The starting design is a 66-residue minibinder with three helices, modelled against a bacterial nucleotidyltransferase domain-containing protein. Every structure and binding effect described here is computed, not measured.

Target: MGSLDQATLSADERTVLERFVDTLHLRLGDELDAVWLFGSRARGERVTALSDVDVLVIAKDATWSGSTRIHEALHDVAHEVALSKVAWAFSVHVHDSSWIDQRRAIESFFVAEVDRDHIDLTPA

Starting design: MSRGLSRKARRRGRKRRRRIIFPFLRYVKKRFGLEALKKVAKALAEKLDDIDASSVVNIYHKLRHA

Here is the predicted structure of the unmutated complex.
Amino acid sequence: MGSLDQATLSADERTVLERFVDTLHLRLGDELDAVWLFGSRARGERVTALSDVDVLVIAKDATWSGSTRIHEALHDVAHEVALSKVAWAFSVHVHDSSWIDQRRAIESFFVAEVDRDHIDLTPA
Amino acid sequence: MSRGLSRKARRRGRKRRRRIIFPFLRYVKKRFGLEALKKVAKALAEKLDDIDASSVVNIYHKLRHA
Repeated sequence: MGSLDQATLSADERTVLERFVDTLHLRLGDELDAVWLFGSRARGERVTALSDVDVLVIAKDATWSGSTRIHEALHDVAHEVALSKVAWAFSVHVHDSSWIDQRRAIESFFVAEVDRDHIDLTPA
Repeated sequence: MSRGLSRKARRRGRKRRRRIIFPFLRYVKKRFGLEALKKVAKALAEKLDDIDASSVVNIYHKLRHA
């Protein structure tokens, strides 16, 4: 079972990420299909100035409104624990499952990378 | 087109975010306020490819919470 122990995350980044996932679970319920950490941090690579915490959220509502709600959850949890600057390290991608399926079907490099490297954070 | 999203393409997107998109959106917020920032960010996200659109959305939310 993949875990956050494999990722190159600071303690503060891990705190924000874990609270973000919990808050998405609470606010979205069945509308949340998946939460995946991906990219260089998920691969355990050394952190550089250009390195973001890449998170893919697959949700049933990926409209501007749905995406806004998801981004608000990140900033809310970071603020609640006095780590608002840490949220700035995050790069959150919000898509519905049909977008993902379409990109997988055309062999998009984005989806191929995510499918190869991600750590599954999706709540049970 | 999303085709060709390699490690190099993602690095180019991060550079563009830092050098072009972020300063532009910060200027819009500072000069014209949060409502203008929202309108501009939404319009840009609709026109740009997947990586740059995602960057615009992320920057918008960072700036509105700054």

Binder helix 3 lies along the target strand spanning F90 to H93 and the target helix bearing T68, H71, E72 and H75. Helices 2 and 3 both meet target W64, while D50, in the loop between them, forms a salt bridge with target R103. The arginine-rich helix 1 reaches target E45, L50 and D52.

The first candidate is L5V/Y60Q. Binder L5 in helix 1 has no lasting target contact, while Y60 in helix 3 rests against target W64. Predicted binding is far weaker, and the binder can no longer be placed reliably. Losing the contact between two aromatic rings is the likelier cause, although the edits are not tested separately.

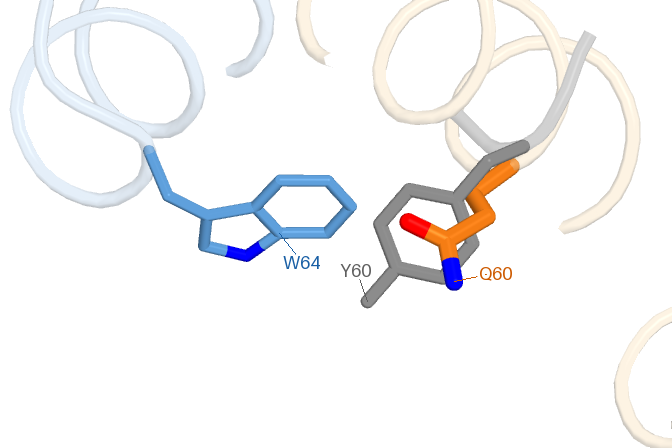
Y60Q beside target W64, with the old side chain in gray, the new one in orange and target residues in blue. The close-ups each come from a single predicted structure, whose polar contacts are dashed; the text goes by what most predictions agree on, which may be fewer bonds.

R18L/K62I replaces two basic residues. In helix 1, R18 leans on target L50; in helix 3, K62 lies against target W88 and hydrogen-bonds to the backbone of target W88 and F90. The calculation strongly disfavors the pair and yields no dependable pose. An isoleucine side chain cannot donate the hydrogen bonds that lysine does, which may account for the loss.

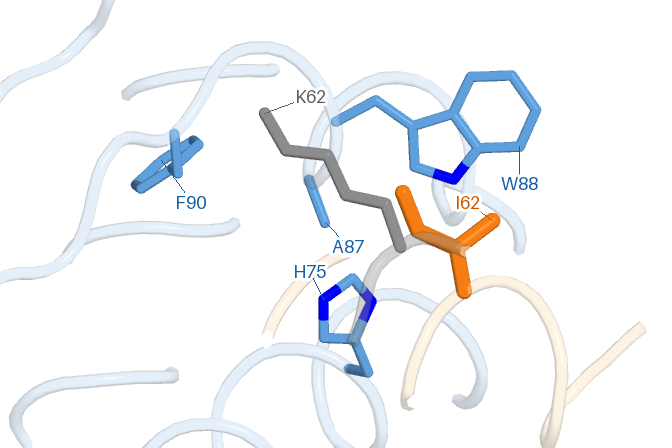
K62I with target H75, A87, W88 and F90.

In P23A/K38E, the helix 1 proline has no steady partner, and the helix 2 lysine only grazes target W64. The modelled interaction gets stronger, so both edits enter the running best. E38 now lies against target W64 and hydrogen-bonds to it, while A23 stays out of contact. A carboxylate suits the indole NH of tryptophan, and alanine suits a helix better than proline, so either edit could contribute.

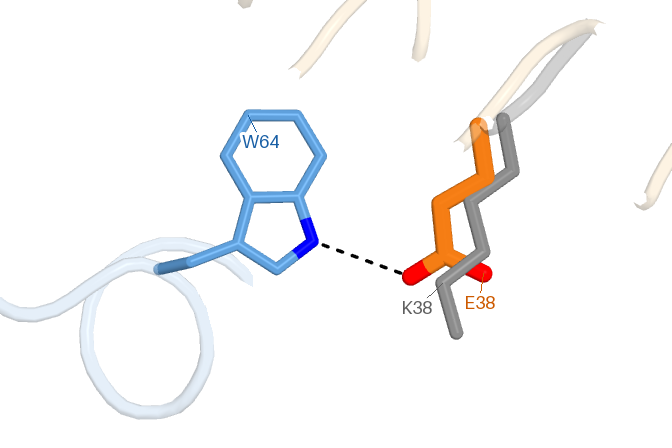
K38E next to target W64.

Next, K42Q/R64K alters a helix 2 lysine touching target W64 and a helix 3 arginine paired with target E72. Predicted binding is about the same, and neither edit is kept. Q42 and K64 each preserve the old contact, which probably explains the tolerance. Binder R11 loses a recently gained salt bridge to target E45 at no evident cost.

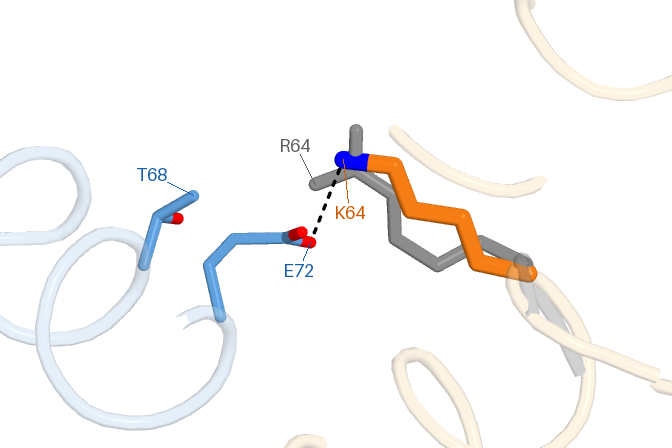
R64K with target T68 and E72.

R11S/E38I changes R11, which pairs with target E45 but sits near the like-charged target R43, and E38, the hydrogen-bond partner of target W64. This candidate is disfavored by the calculation. S11 has no stable contact, I38 only brushes the tryptophan, and binder R7 loses its own bridge to target E45. Since the R11 bridge has already proved dispensable, suspicion falls mainly on position 38.

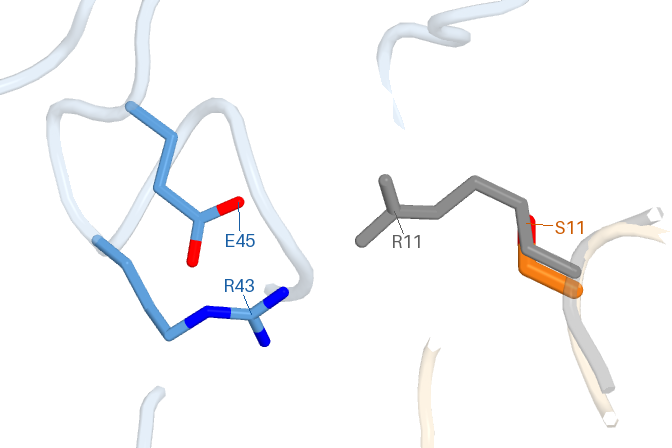
R11S near target R43 and E45.

K39A/V57R involves K39, off the interface in helix 2, and V57, which sits against target H71 from helix 3. The modelled interaction gets weaker. R57 trades that histidine contact for hydrogen bonds to target S67 and the target W64 backbone, and the helix 1 bridges to target E45 disappear. The new bonds may not repay the cost of putting a long, charged side chain in a compact nonpolar residue's place.

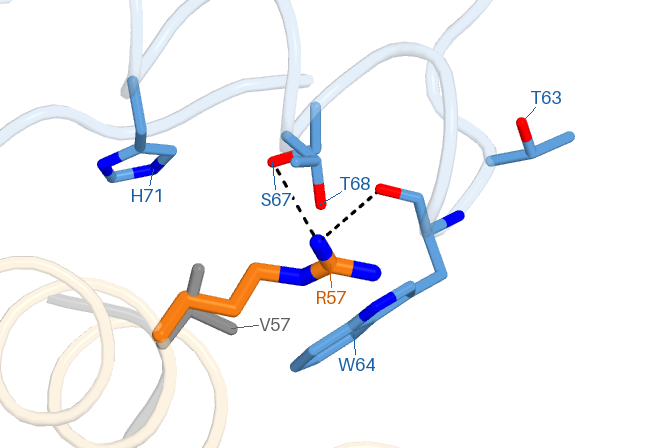
V57R among target T63, W64, S67, T68 and H71.

Both edits of R11K/K15I fall in helix 1, where R11 lies by target R43 and E45 and K15 touches target L50. The calculation has no real preference between this and the running best. K11 merely skims target L50 and S51, while I15 keeps the leucine contact. Position 11 sheds an attraction and a repulsion together, which may roughly cancel.

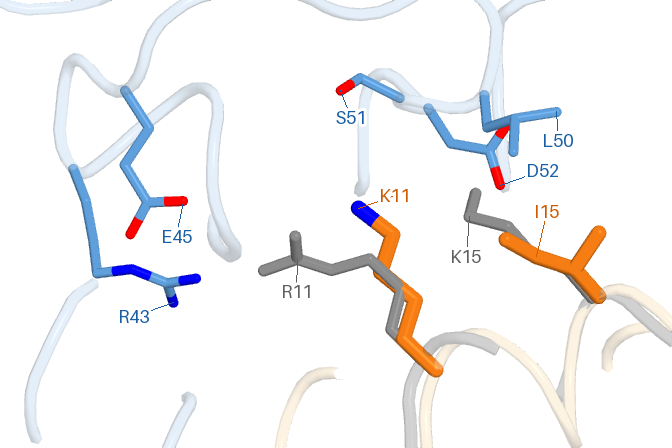
R11K and K15I with target R43, E45, L50, S51 and D52.

A41H/D50S edits a helix 2 alanine at the edge of target W64 and the loop aspartate that contacts target W99 and R103. Predicted binding is weaker. H41 settles against target W64, but binder E38 loses its hold there; S50 keeps target W99 and drops the salt bridge. The histidine may be displacing a more useful partner of the tryptophan, though a cost from the loop edit cannot be excluded.

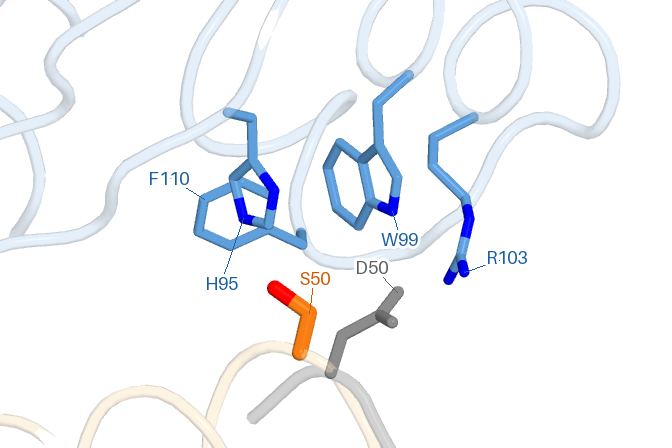
D50S with target H95, W99, R103 and F110.

S54D/S55N replaces adjacent serines in helix 3, of which S54 hydrogen-bonds to target H93 and S55 has no regular contact. The pair is favored by the calculation and joins the running best. D54 rests on target H93 and hydrogen-bonds to both it and target H95, while N55 lightly meets target S91. Engaging both histidines is a plausible source of the gain, but neither edit is isolated. Elsewhere, binder K62 regains a bond to the target F90 backbone, and helix 1 gives up target E45 as its R10 meets target F109.

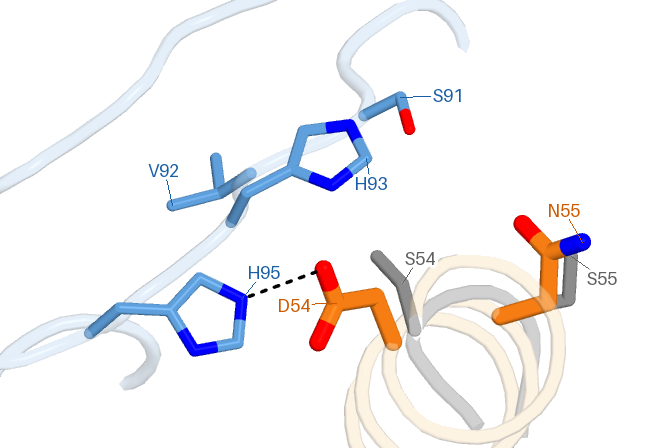
S54D and S55N along target S91, V92, H93 and H95.

With R3K/K42E, the residues replaced are R3, which has no persistent target contact, and K42, which lies on target W64. The modelled interaction is essentially unchanged. E42 still touches the tryptophan despite the reversed charge, suggesting that this contact relies on the side chain's carbon stem more than its tip.

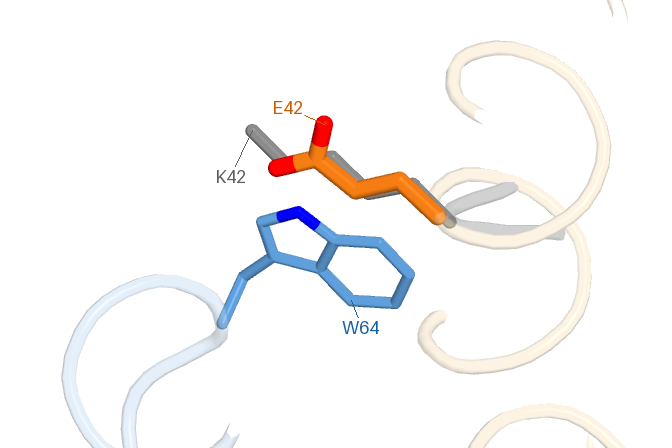
K42E beside target W64.

K15V/N58L removes two partners of the target backbone. Binder K15 now hydrogen-bonds to target L50 and pairs with target D52, while N58 in helix 3 lies over target S91 and V92 and bonds to the latter. Predicted binding is much weaker. V15 loses contact, and L58 retains only target S91. Neither new side chain can satisfy a polar backbone group. The earlier tolerance of K15I points toward N58, though that was in a different background.

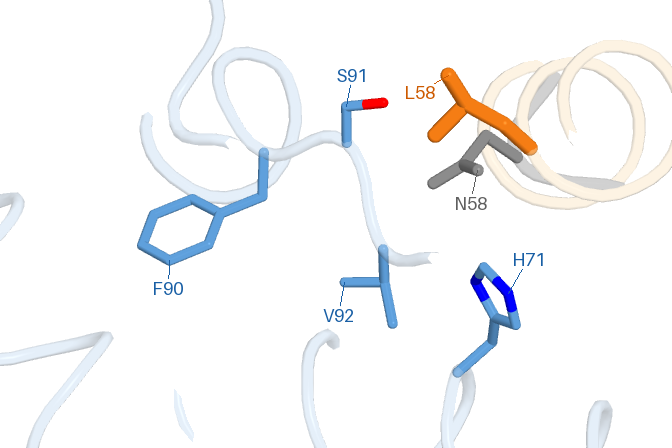
N58L with target H71, F90, S91 and V92.

In R7Q/H65N, binder R7 starts near the like-charged target R116, and H65 hydrogen-bonds to target E72 while touching target H75. The result is neither favored nor disfavored by the calculation. Q7 has no steady contact, and N65 keeps only target H75. Either the lost hydrogen bond matters little or relief of the repulsion offsets it.

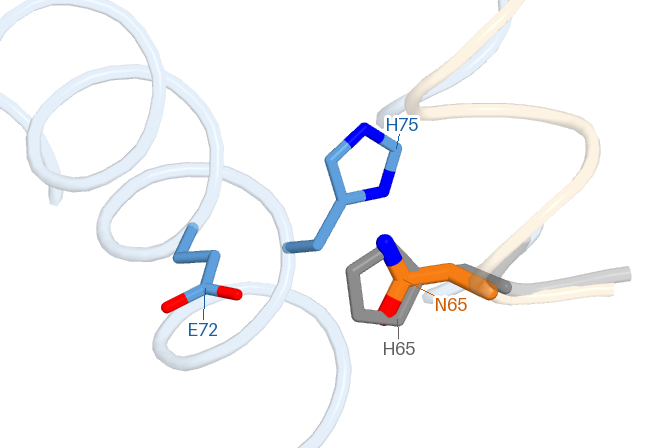
H65N facing target E72 and H75.

D50T/Y60R alters the loop contact with target W99 and R103 together with the tyrosine on target W64. The modelled interaction gets far weaker, and no trustworthy pose remains. A pose survived with serine at position 50, whereas both candidates lacking Y60 have none, so the tyrosine is the likelier cause.

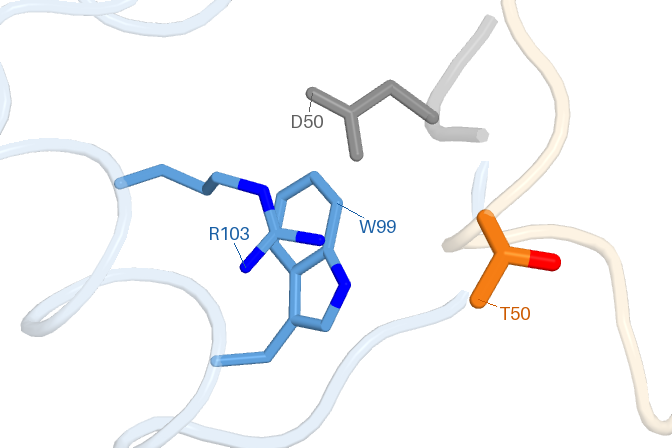
D50T near target W99 and R103, with the variant laid onto the earlier design's pose.

R18Y/H65N changes R18, now salt-bridged to target D52, and again the histidine facing target E72 and H75. Predicted binding holds level. Y18 has no lasting contact, while N65 this time keeps both partners, including the hydrogen bond. The salt bridge from position 18 appears to add little.

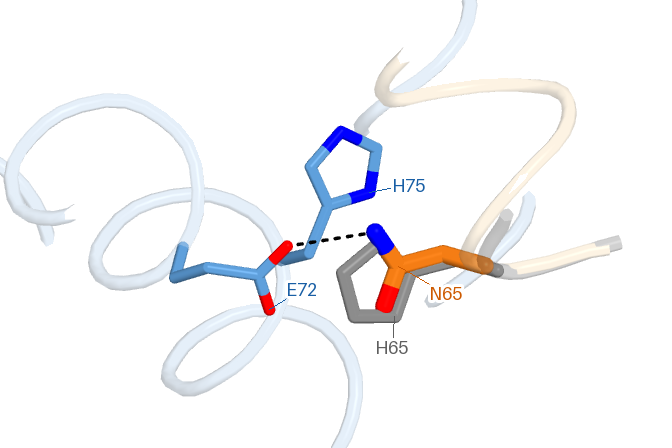
H65N alongside target E72 and H75.

R18E/L37F reverses the binder charge facing target D52 and enlarges L37, a helix 2 residue outside the interface. The calculation rates it on a par with the running best. E18 now sits near a like charge, and F37 remains uninvolved. Tolerance of even this mismatch suggests that position 18 is peripheral, perhaps screened by solvent.

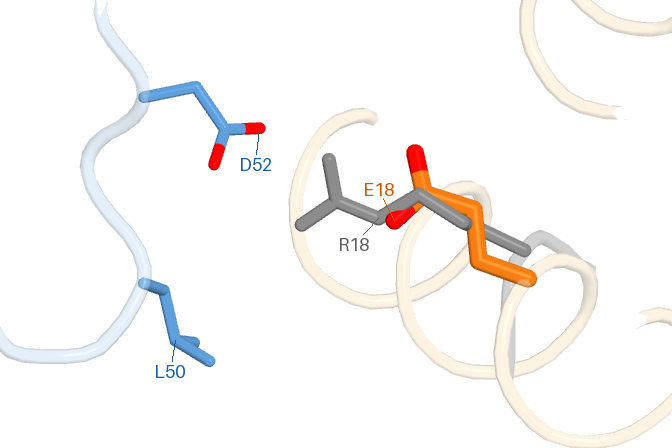
R18E near target L50 and D52.

D50N/D54T neutralizes two binder aspartates, the first contacting target W99 and R103 and the second bonded to target H93 and H95. The modelled interaction stays about as strong. T54 touches target H93 without hydrogen-bonding, while N50 loses the salt bridge, keeps target W99 and gains a bond to target H95. That new bond may compensate for what the aspartates supplied.

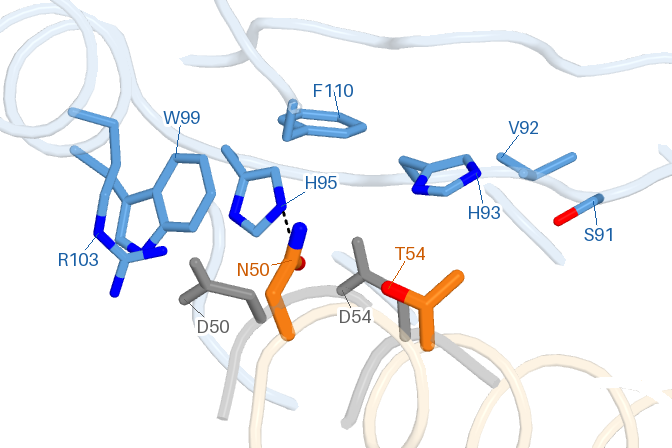
D50N and D54T with target H93, H95, W99, R103 and their neighbors.

R18N/D54Y revisits the arginine paired with target D52 and the aspartate bonded to target H93 and H95. It is heavily disfavored by the calculation. N18 has no steady partner, while Y54 touches both histidines and target F110 and bonds to target H95. However, binder I51 loses target F110, and binder R10 loses target F109. Because position 18 has tolerated other changes, the bulky tyrosine displacing these contacts is the more likely explanation.

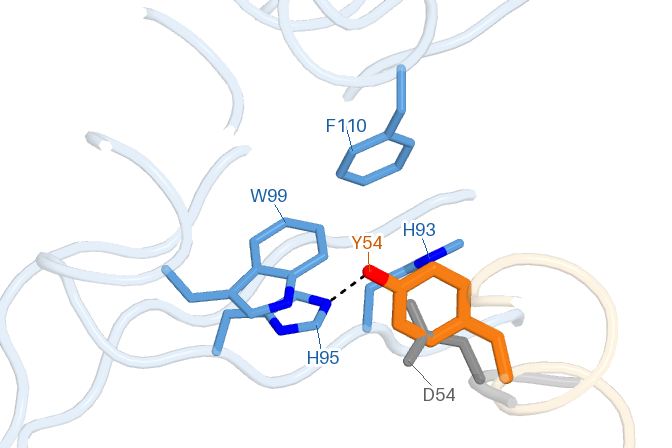
D54Y among target H93, H95, W99 and F110.

At the binder's C-terminus, R64Y/A66S replaces the arginine bridged to target E72 and an alanine just within reach of target W88. There is little change in predicted binding. Y64 makes no stable contact, binder H65 loses its bond to target E72, and S66 sits more fully against target W88. The polar contacts with this glutamate seem expendable, unless the serine makes up for them.

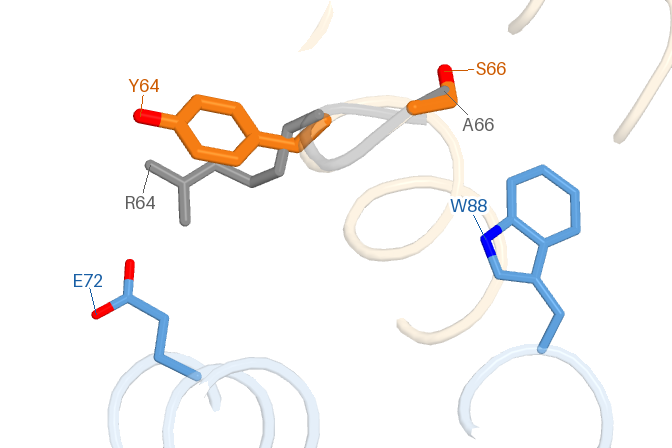
R64Y and A66S with target E72 and W88.

R10F/H61S changes R10, which lies against target F109, and H61, which meets target T68 and H71 from helix 3. The modelled interaction is comparable, so the running best stands. F10 keeps target F109, and S61 keeps only target H71. New contacts from binder A45 and V57 to target W64, and from binder R7 to target F109, may balance the loss.

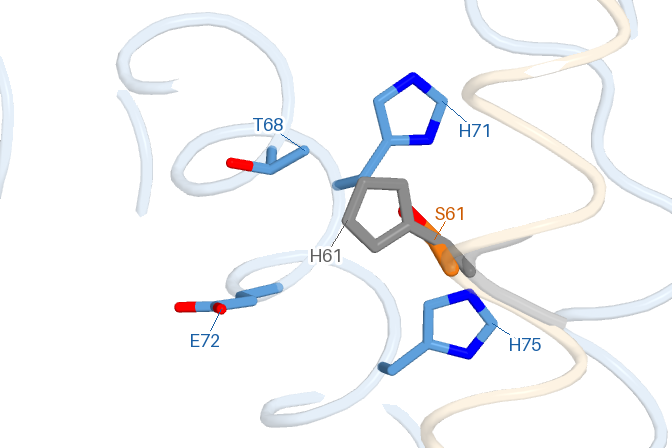
H61S with target T68, H71, E72 and H75.

The best design overall carries P23A/K38E/S54D/S55N. Its predicted binding is far stronger than that of the start, and its interface is modelled with confidence.

Final design: MSRGLSRKARRRGRKRRRRIIFAFLRYVKKRFGLEALEKVAKALAEKLDDIDADNVVNIYHKLRHA

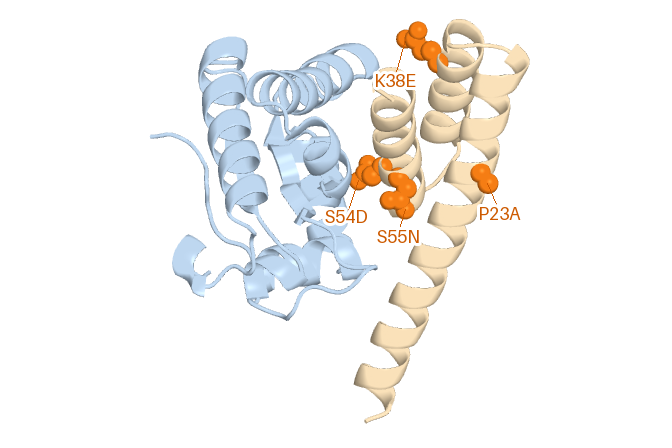
The final complex, with the target in pale blue, the binder in pale orange and side chains that differ from the start as orange spheres.

The predictions favor a binder that surrounds target W64 and offers polar partners along the target stretch from W88 to H95, although paired edits leave each position's share an inference. At target W64, they favor an aromatic residue at binder position 60 and a hydrogen-bond acceptor such as glutamate at 38. Along binder helix 3, they favor a small polar residue at 54, a compact nonpolar one at 57, and side chains that can bond to the target backbone at 58 and 62, here asparagine and lysine. A hydrogen bond to target H95 seems useful whether it comes from binder D54 or N50, and alanine in place of proline at 23 may support helix 1.

The changes to avoid are those seen in disfavored candidates: losing the ring at binder position 60, nonpolar residues at 38, 58 or 62, and bulk at 54, 57 or possibly 41. Additional contacts do not by themselves improve predicted binding when they displace existing ones. Binder positions 7, 10, 11, 18, 42, 61, 64 and 65 each accept at least one substitution with little computed effect, and individual salt bridges appear to matter less than aromatic contact and well-placed hydrogen bonds.